# Fitting a nanobody to ribosomal protein bS6

On the small ribosomal subunit protein bS6, the site considered here mixes acidic, basic and hydrophobic side chains across β-strands and adjoining loops. A binder faces the problem of covering the greasy groups without stranding the charged ones away from water.

Target sequence: MRPYEIMVILDPTLDERTVAPSLETFLNVVRKDGGSVEKVDIWGRRRLAYEIAKHAEGIYVVIDLKAEPATVSELDRQLSLNESVLRTKVMRTDKH

Starting nanobody: EVQLVESGGGLVKPGGSLRLSCAASGRTRRIFDMAWFRQAPGKEREFVSAIIPFDETVYADSVKGRFTISRDNAKNSLYLQMNSLRAEDTAVYYCAAARKVAPELRPEDYDYWGQGTLVTVSS

Backbone model:
Amino acid sequence: MRPYEIMVILDPTLDERTVAPSLETFLNVVRKDGGSVEKVDIWGRRRLAYEIAKHAEGIYVVIDLKAEPATVSELDRQLSLNESVLRTKVMRTDKH
Amino acid sequence: EVQLVESGGGLVKPGGSLRLSCAASGRTRRIFDMAWFRQAPGKEREFVSAIIPFDETVYADSVKGRFTISRDNAKNSLYLQMNSLRAEDTAVYYCAAARKVAPELRPEDYDYWGQGTLVTVSS
Repeated sequence: MRPYEIMVILDPTLDERTVAPSLETFLNVVRKDGGSVEKVDIWGRRRLAYEIAKHAEGIYVVIDLKAEPATVSELDRQLSLNESVLRTKVMRTDKH
Repeated sequence: EVQLVESGGGLVKPGGSLRLSCAASGRTRRIFDMAWFRQAPGKEREFVSAIIPFDETVYADSVKGRFTISRDNAKNSLYLQMNSLRAEDTAVYYCAAARKVAPELRPEDYDYWGQGTLVTVSS
């Protein structure tokens, strides 16, 4: 099990109150494989004066996990298939 | 918490180059945005350049094409390569960092600040 951090940018038209419940389906991949979800940090809707990954607006979420690399790859794959997910970035946090 | 220390400032002639460094130490996990700001005497602190999530960069129009921002995550360091320097680039340059996306790239969007390094461009 290794520590991971995933930034997810979601469709800004989503209701922020539904973000955490909607993510639980995806996060069950981690739990099913014996990993743990350490934190789901919902930053909320951001409208920027510039673009990140060609999007100037989105709902930003950062998720802390402990999981096997293959589990995180599968989670990322499932997130990427969802139309409400605009972008993801996976980072392994045990490197310096 | 996070400490930022700038270095590399100095006196340089117009047309010259300098490379600024900013070393980050402390609890540097979850620093998503880092930026350079500058403040000339009698003026407000202004945005110069930022590295934002997904390794993307943003530049103020006044420095675009002359300055290059970069980051070395292994060294927890931010850099600003300044080329074709002009007298109007004279300022104290500040390194700044945020744990969340800085929506407006304004000073109030950033949580941590260095003490600054002086750049003087003069013949």

All structures and binding effects described here are computed, not measured in a laboratory. Numbering is sequential along each chain and follows no antibody scheme. Substitutions are in the nanobody's binding loops, CDR1 to CDR3, and target residues are always identified as such. Each mutant is compared with the reference, the best design so far.

## Across the binding loops

How does R30→K in CDR1 affect binding to the target?

Prediction: Reduced binding. Lysine keeps the positive charge, but neither the starting design nor this mutant has a reliable placement on the target, so contacts cannot explain the difference.

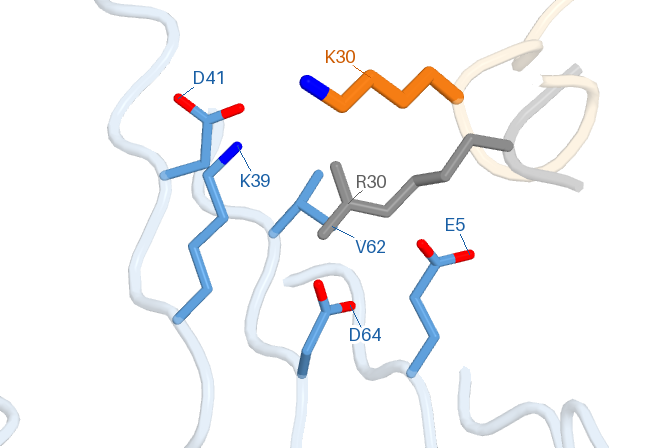
R30→K near target E5, D41 and D64, with the old side chain gray, the new one orange and target residues blue. Only one of the repeated predictions is pictured each time, with dashes for its possible hydrogen bonds; the text counts only contacts that most of the models share.

Would V58→M in CDR2 leave binding unaffected?

Prediction: No, binding would drop. A short, branched side chain becomes long and flexible, with the binding geometry uncertain before and after.

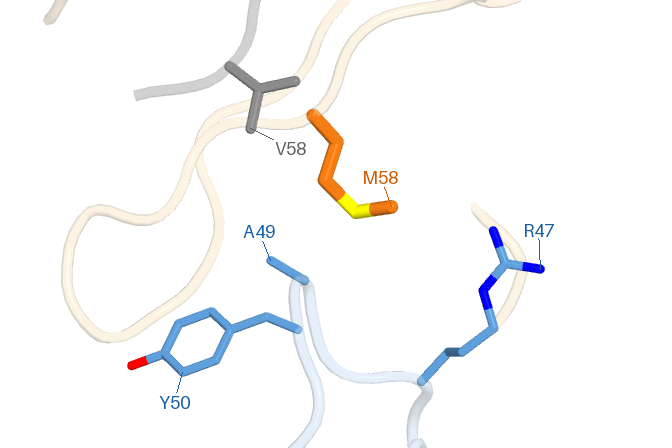
V58→M with target R47, A49 and Y50.

What consequence do R30→A in CDR1 and F54→M in CDR2 have together?

Prediction: Binding becomes weaker. A charge and an aromatic ring disappear at once, so their effects cannot be separated, and the placement stays unresolved.

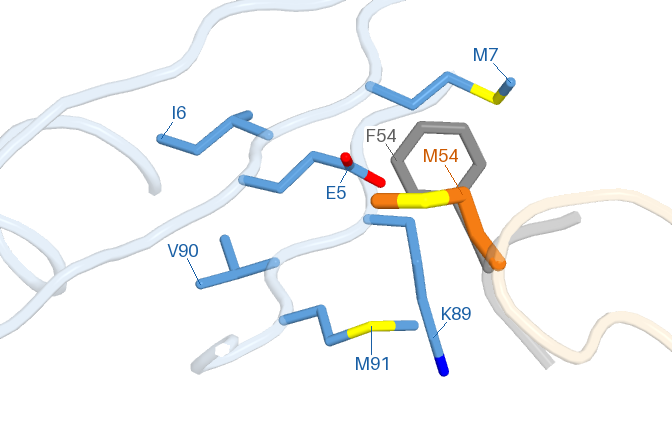
F54→M with target M7, K89 and M91, the old binder overlaid on the mutant's pose.

How does P103→L in CDR3 affect binding?

Prediction: Reduced binding. Losing proline may loosen the loop, although there are no trustworthy contacts to examine.

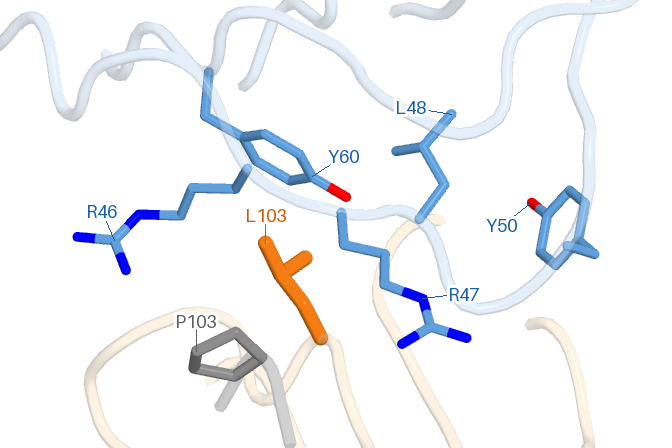
P103→L with target R46, R47 and Y60.

Is it true that F32→W in CDR1 would leave binding unchanged?

Prediction: No, binding would fall. The aromatic group grows, but neither version docks convincingly, so the cause is unclear. The starting design remains the reference.

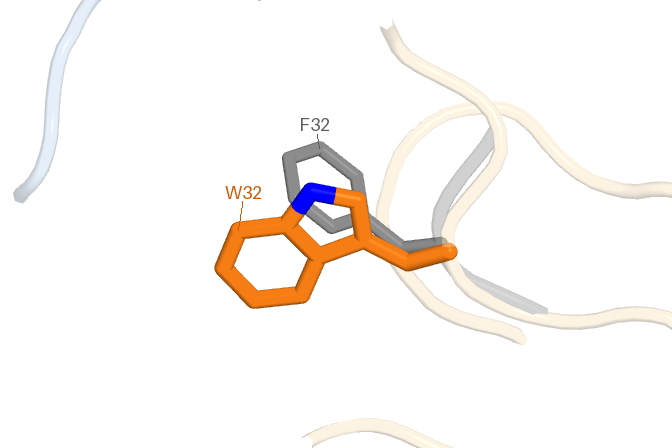
F32→W, the old binder overlaid on the mutant's pose, with no target residue close enough to draw.

## CDR2, CDR3 and the target's arginine-rich strand

What does I52→R in CDR2 do to binding?

Prediction: Binding becomes stronger. The previously uncertain complex takes on a defined arrangement, in which R52 hydrogen-bonds to the backbone of target R47. Arginine offers reach and hydrogen-bond donors that isoleucine lacks, which may anchor the loop. This mutant becomes the reference.

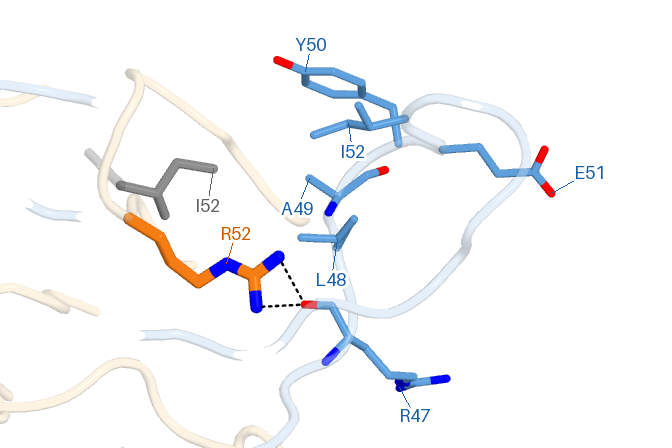
I52→R with target R47, L48, A49 and Y50.

How do A102→P and Y110→F, both in CDR3, affect binding?

Prediction: Reduced binding. In the reference, A102 only grazes target R46 and Y110 makes no lasting contact, yet the mutant cannot be placed reliably. A constrained backbone or a missing hydroxyl could alter the loop's shape, but neither is tested alone.

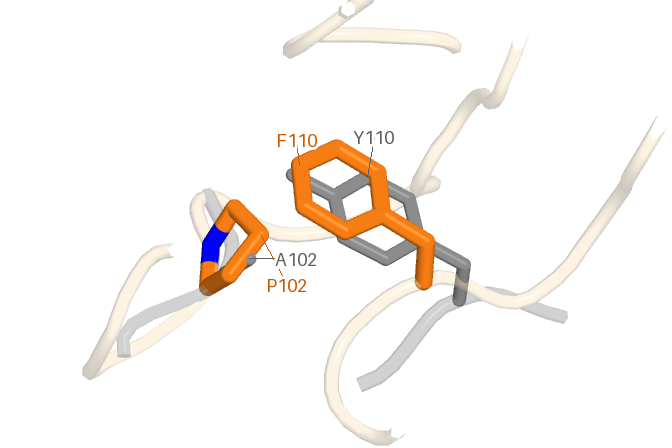
A102→P and Y110→F, with no target residue close enough to draw.

Would V101→M in CDR3 leave binding unaffected?

Prediction: No, binding would drop. V101 nestles against target W43, R46 and Y60, and its backbone hydrogen-bonds to that arginine. With methionine the docking becomes uncertain, suggesting that a compact side chain fits here better than a long one.

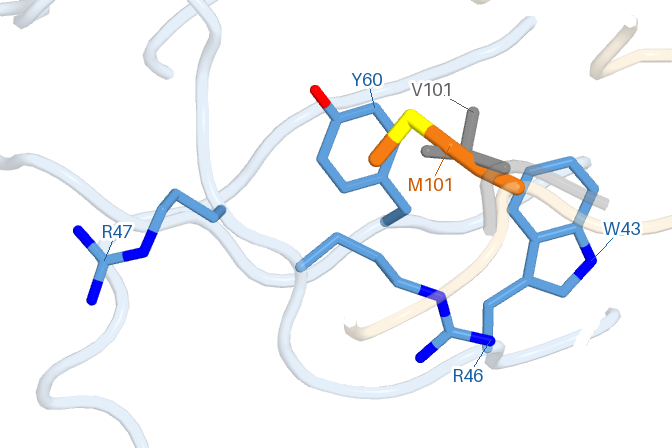
V101→M with target W43, R46 and Y60.

What consequence does R52→W in CDR2 have?

Prediction: Binding becomes much weaker. The arginine that bonds to the backbone of target R47 is gone, and no dependable arrangement remains. Tryptophan has a donor too, but its rigid ring probably cannot present it in the same place.

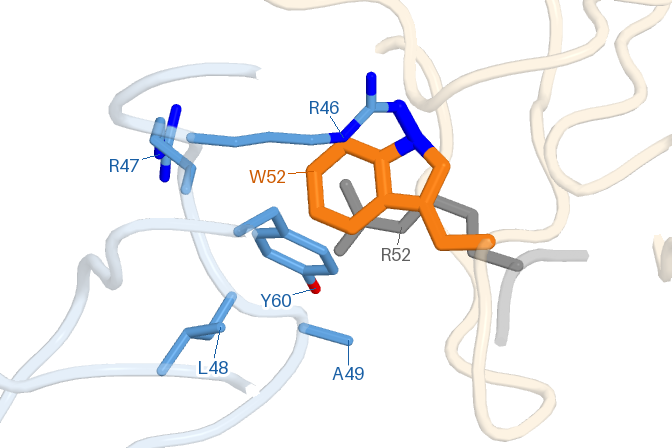
R52→W with target R46, R47, L48 and A49.

## The acidic and hydrophobic patches of the sheet

How does R29→H in CDR1 affect binding?

Prediction: Greatly reduced binding. R29 forms a salt bridge with target E5 and rests against target T93. Histidine is shorter and mostly neutral, which may explain why this mutant fails to settle on the site.

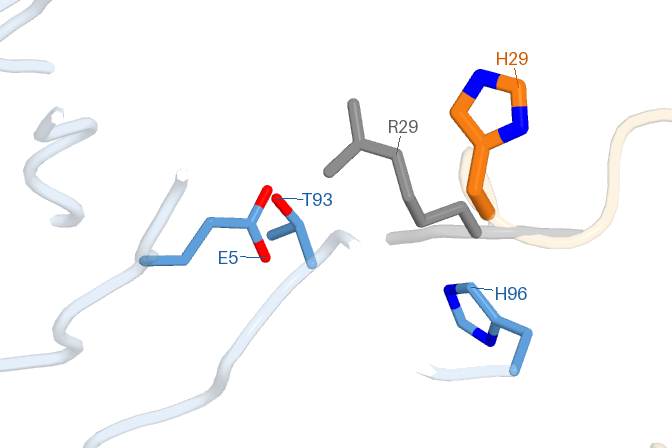
R29→H overlaid on the reference pose, with target E5, T93 and H96.

Is it true that F54→Y in CDR2 would make no difference?

Prediction: No, binding would drop sharply. F54 lies against target M7, I9, R87, T88 and K89, where hydrophobic groups and the carbon stems of polar side chains can cradle a ring. Tyrosine leaves the placement in doubt, perhaps because its hydroxyl is crowded or buried without a partner.

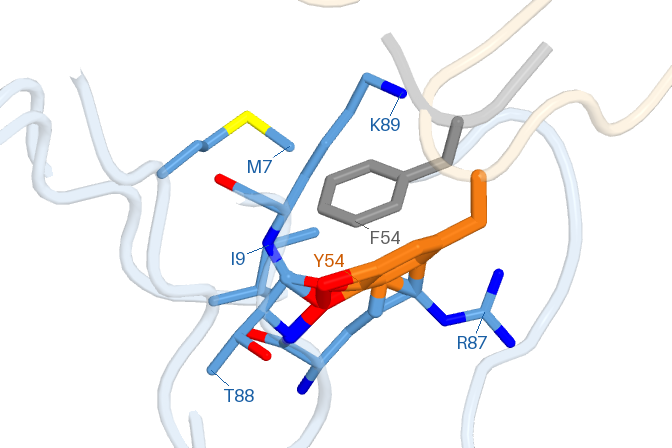
F54→Y with target M7, I9, R87, T88 and K89.

What does R30→S in CDR1 do to binding?

Prediction: Binding becomes much weaker. R30 leans on target E5 and forms salt bridges with target E5 and D64. Serine has neither the charge nor the length to do so, a likely reason that the complex loses its definition.

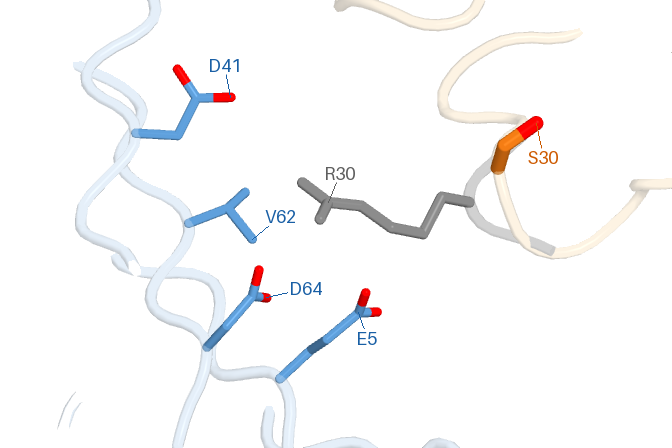
R30→S overlaid on the reference pose, with target E5, D41, V62 and D64.

How does P53→T in CDR2 affect binding?

Prediction: Greatly reduced binding. P53 presses against target M7, whereas the mutant has no secure placement. Proline's ring may also hold the neighbouring binder residues R52 and F54 in position.

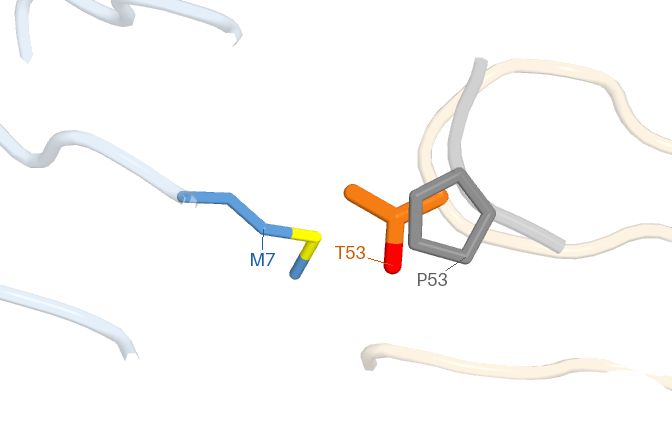
P53→T overlaid on the reference pose, with target M7.

Would F32→Y in CDR1 leave binding unaffected?

Prediction: No, binding would rise. The ring stays against target M7 and W43, gives up target M91, and now touches and hydrogen-bonds to target E5. Here an added hydroxyl apparently finds a partner. That seems to outweigh losses nearby: R29 lets go of target E5 and T93, and R30 keeps its salt bridges but stops leaning on target E5. Y32 joins R52 in the reference.

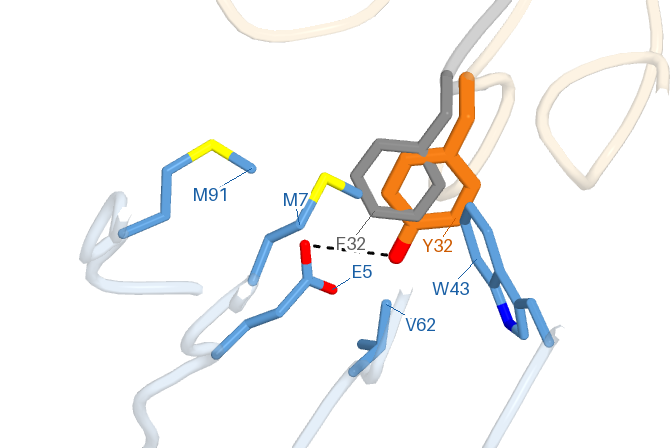
F32→Y with target E5, M7, W43 and M91.

What consequence does V101→E in CDR3 have?

Prediction: Binding becomes much weaker. Valine's fit against target W43, R46 and Y60 gives way to an unresolved complex. Although an arginine is close by, the cost of burying a carboxylate beside aromatic rings probably exceeds any charge attraction.

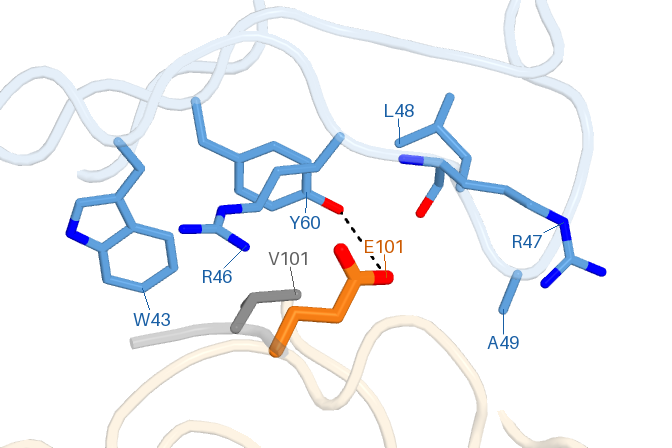
V101→E with target W43, R46 and Y60.

## The target's loop and neighbouring strands

How does T57→Y in CDR2 affect binding?

Prediction: Enhanced binding. Threonine and tyrosine both merely brush target A49, so the contacts do not explain the gain. Y57 is carried forward.

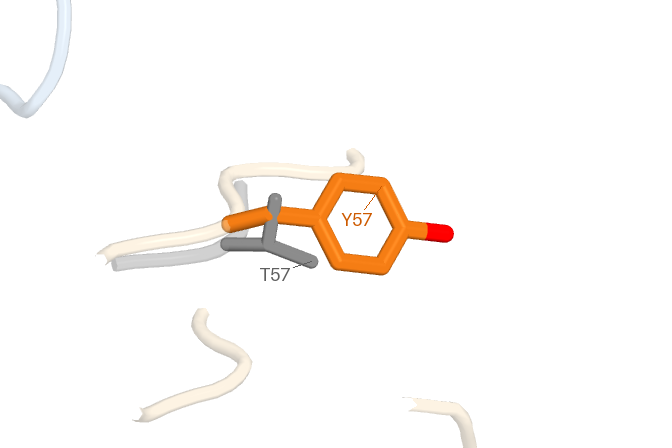
T57→Y, with no target residue close enough to draw.

Would V58→M in CDR2 leave binding unchanged in this reference?

Prediction: No, binding would rise. Valine hardly reaches target A49, whereas the longer methionine rests against it. Nearby, F54 gains a backbone hydrogen bond to target Y50 and contact with target Y60, while E56 trades contact with target L48 for a hydrogen bond to target Y60.

The same substitution is unfavorable in the starting design, so the extra reach may help only once the loop is seated. M58 is kept.

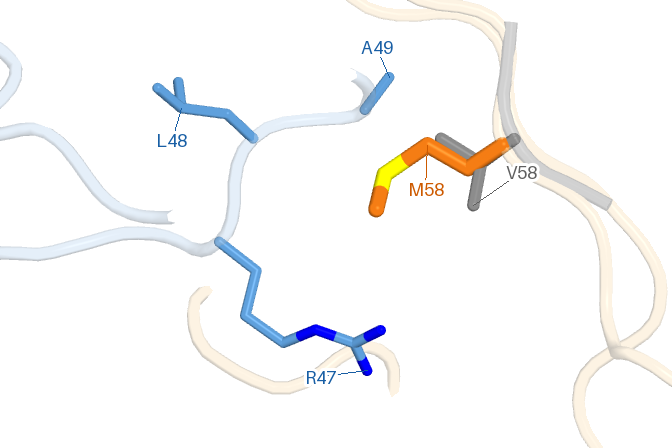
V58→M with target R47, L48 and A49.

What do F54→L in CDR2 and P103→G in CDR3 do together?

Prediction: Binding becomes much weaker. Leucine retains most of phenylalanine's contacts but loses target Y60 and T88. Proline sits against target R46, whereas glycine only skims target R46 and R47. Binder K100 also loses its salt bridge to target D41. Thinner packing and a looser CDR3 may both contribute, and neither substitution can be singled out.

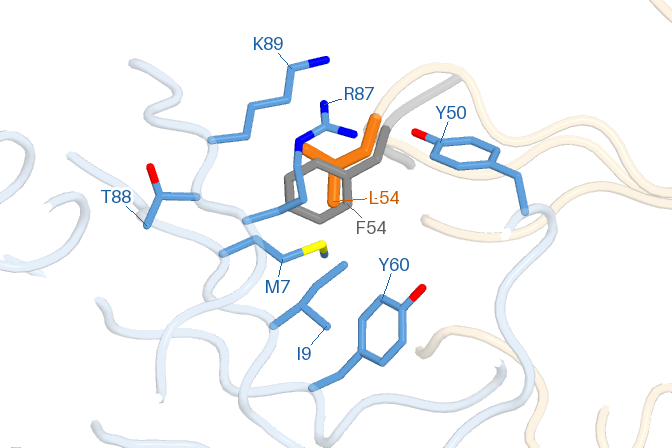
F54→L with target M7, I9, Y60 and T88.

How do R30→K in CDR1 and E56→D in CDR2 jointly affect binding?

Prediction: Enhanced binding. K30 preserves the salt bridges to target E5 and D64. The shorter D56 still touches target A49 and hydrogen-bonds to its backbone, but both it and F54 lose contact with target Y60. These contacts do not account for the gain. R30→K alone is unfavorable in the starting design, and neither substitution is isolated here. Both are kept.

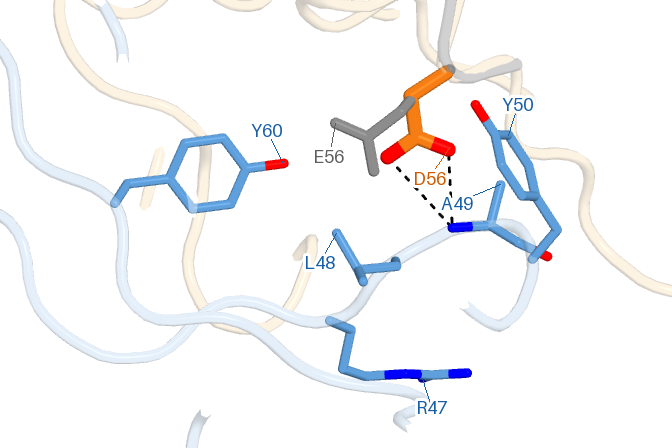
E56→D with target L48, A49, Y50 and Y60.

## The whole interface

The best design of the series carries R30→K, F32→Y, I52→R, E56→D, T57→Y and V58→M. It has a confidently modelled interface and is predicted to bind far better than the start.

Its sequence: EVQLVESGGGLVKPGGSLRLSCAASGRTRKIYDMAWFRQAPGKEREFVSAIRPFDDYMYADSVKGRFTISRDNAKNSLYLQMNSLRAEDTAVYYCAAARKVAPELRPEDYDYWGQGTLVTVSS

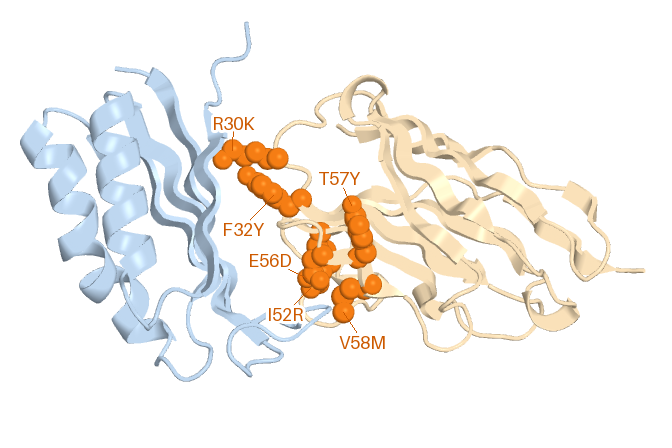
The final complex, with the target pale blue, the binder pale orange and side chains that differ from the start as orange spheres.

## What this target wants from a binder

In CDR1, the predictions favor a long, positive side chain at 30 for target E5 and D64, and a tyrosine at 32 that combines ring packing with a hydrogen bond. Arginine is preferred to histidine at 29, at least alongside F32.

In CDR2, they favor arginine at 52 to reach the target backbone, followed by proline and phenylalanine over the patch around target M7. Once that loop is seated, D56 and M58 meet target A49, and tyrosine is preferred at 57 for unclear reasons.

In CDR3, the favored arrangement has compact V101 against target W43, R46 and Y60, with K100 pairing with target D41 and P103 resting on target R46.

The predictions argue against removing the charge at 30, placing hydrophobic residues at 52, replacing either proline, adding a hydroxyl at 54, or putting a longer or charged side chain at 101. They appear to reward a polar group where it can reach a partner, and close nonpolar packing where it cannot.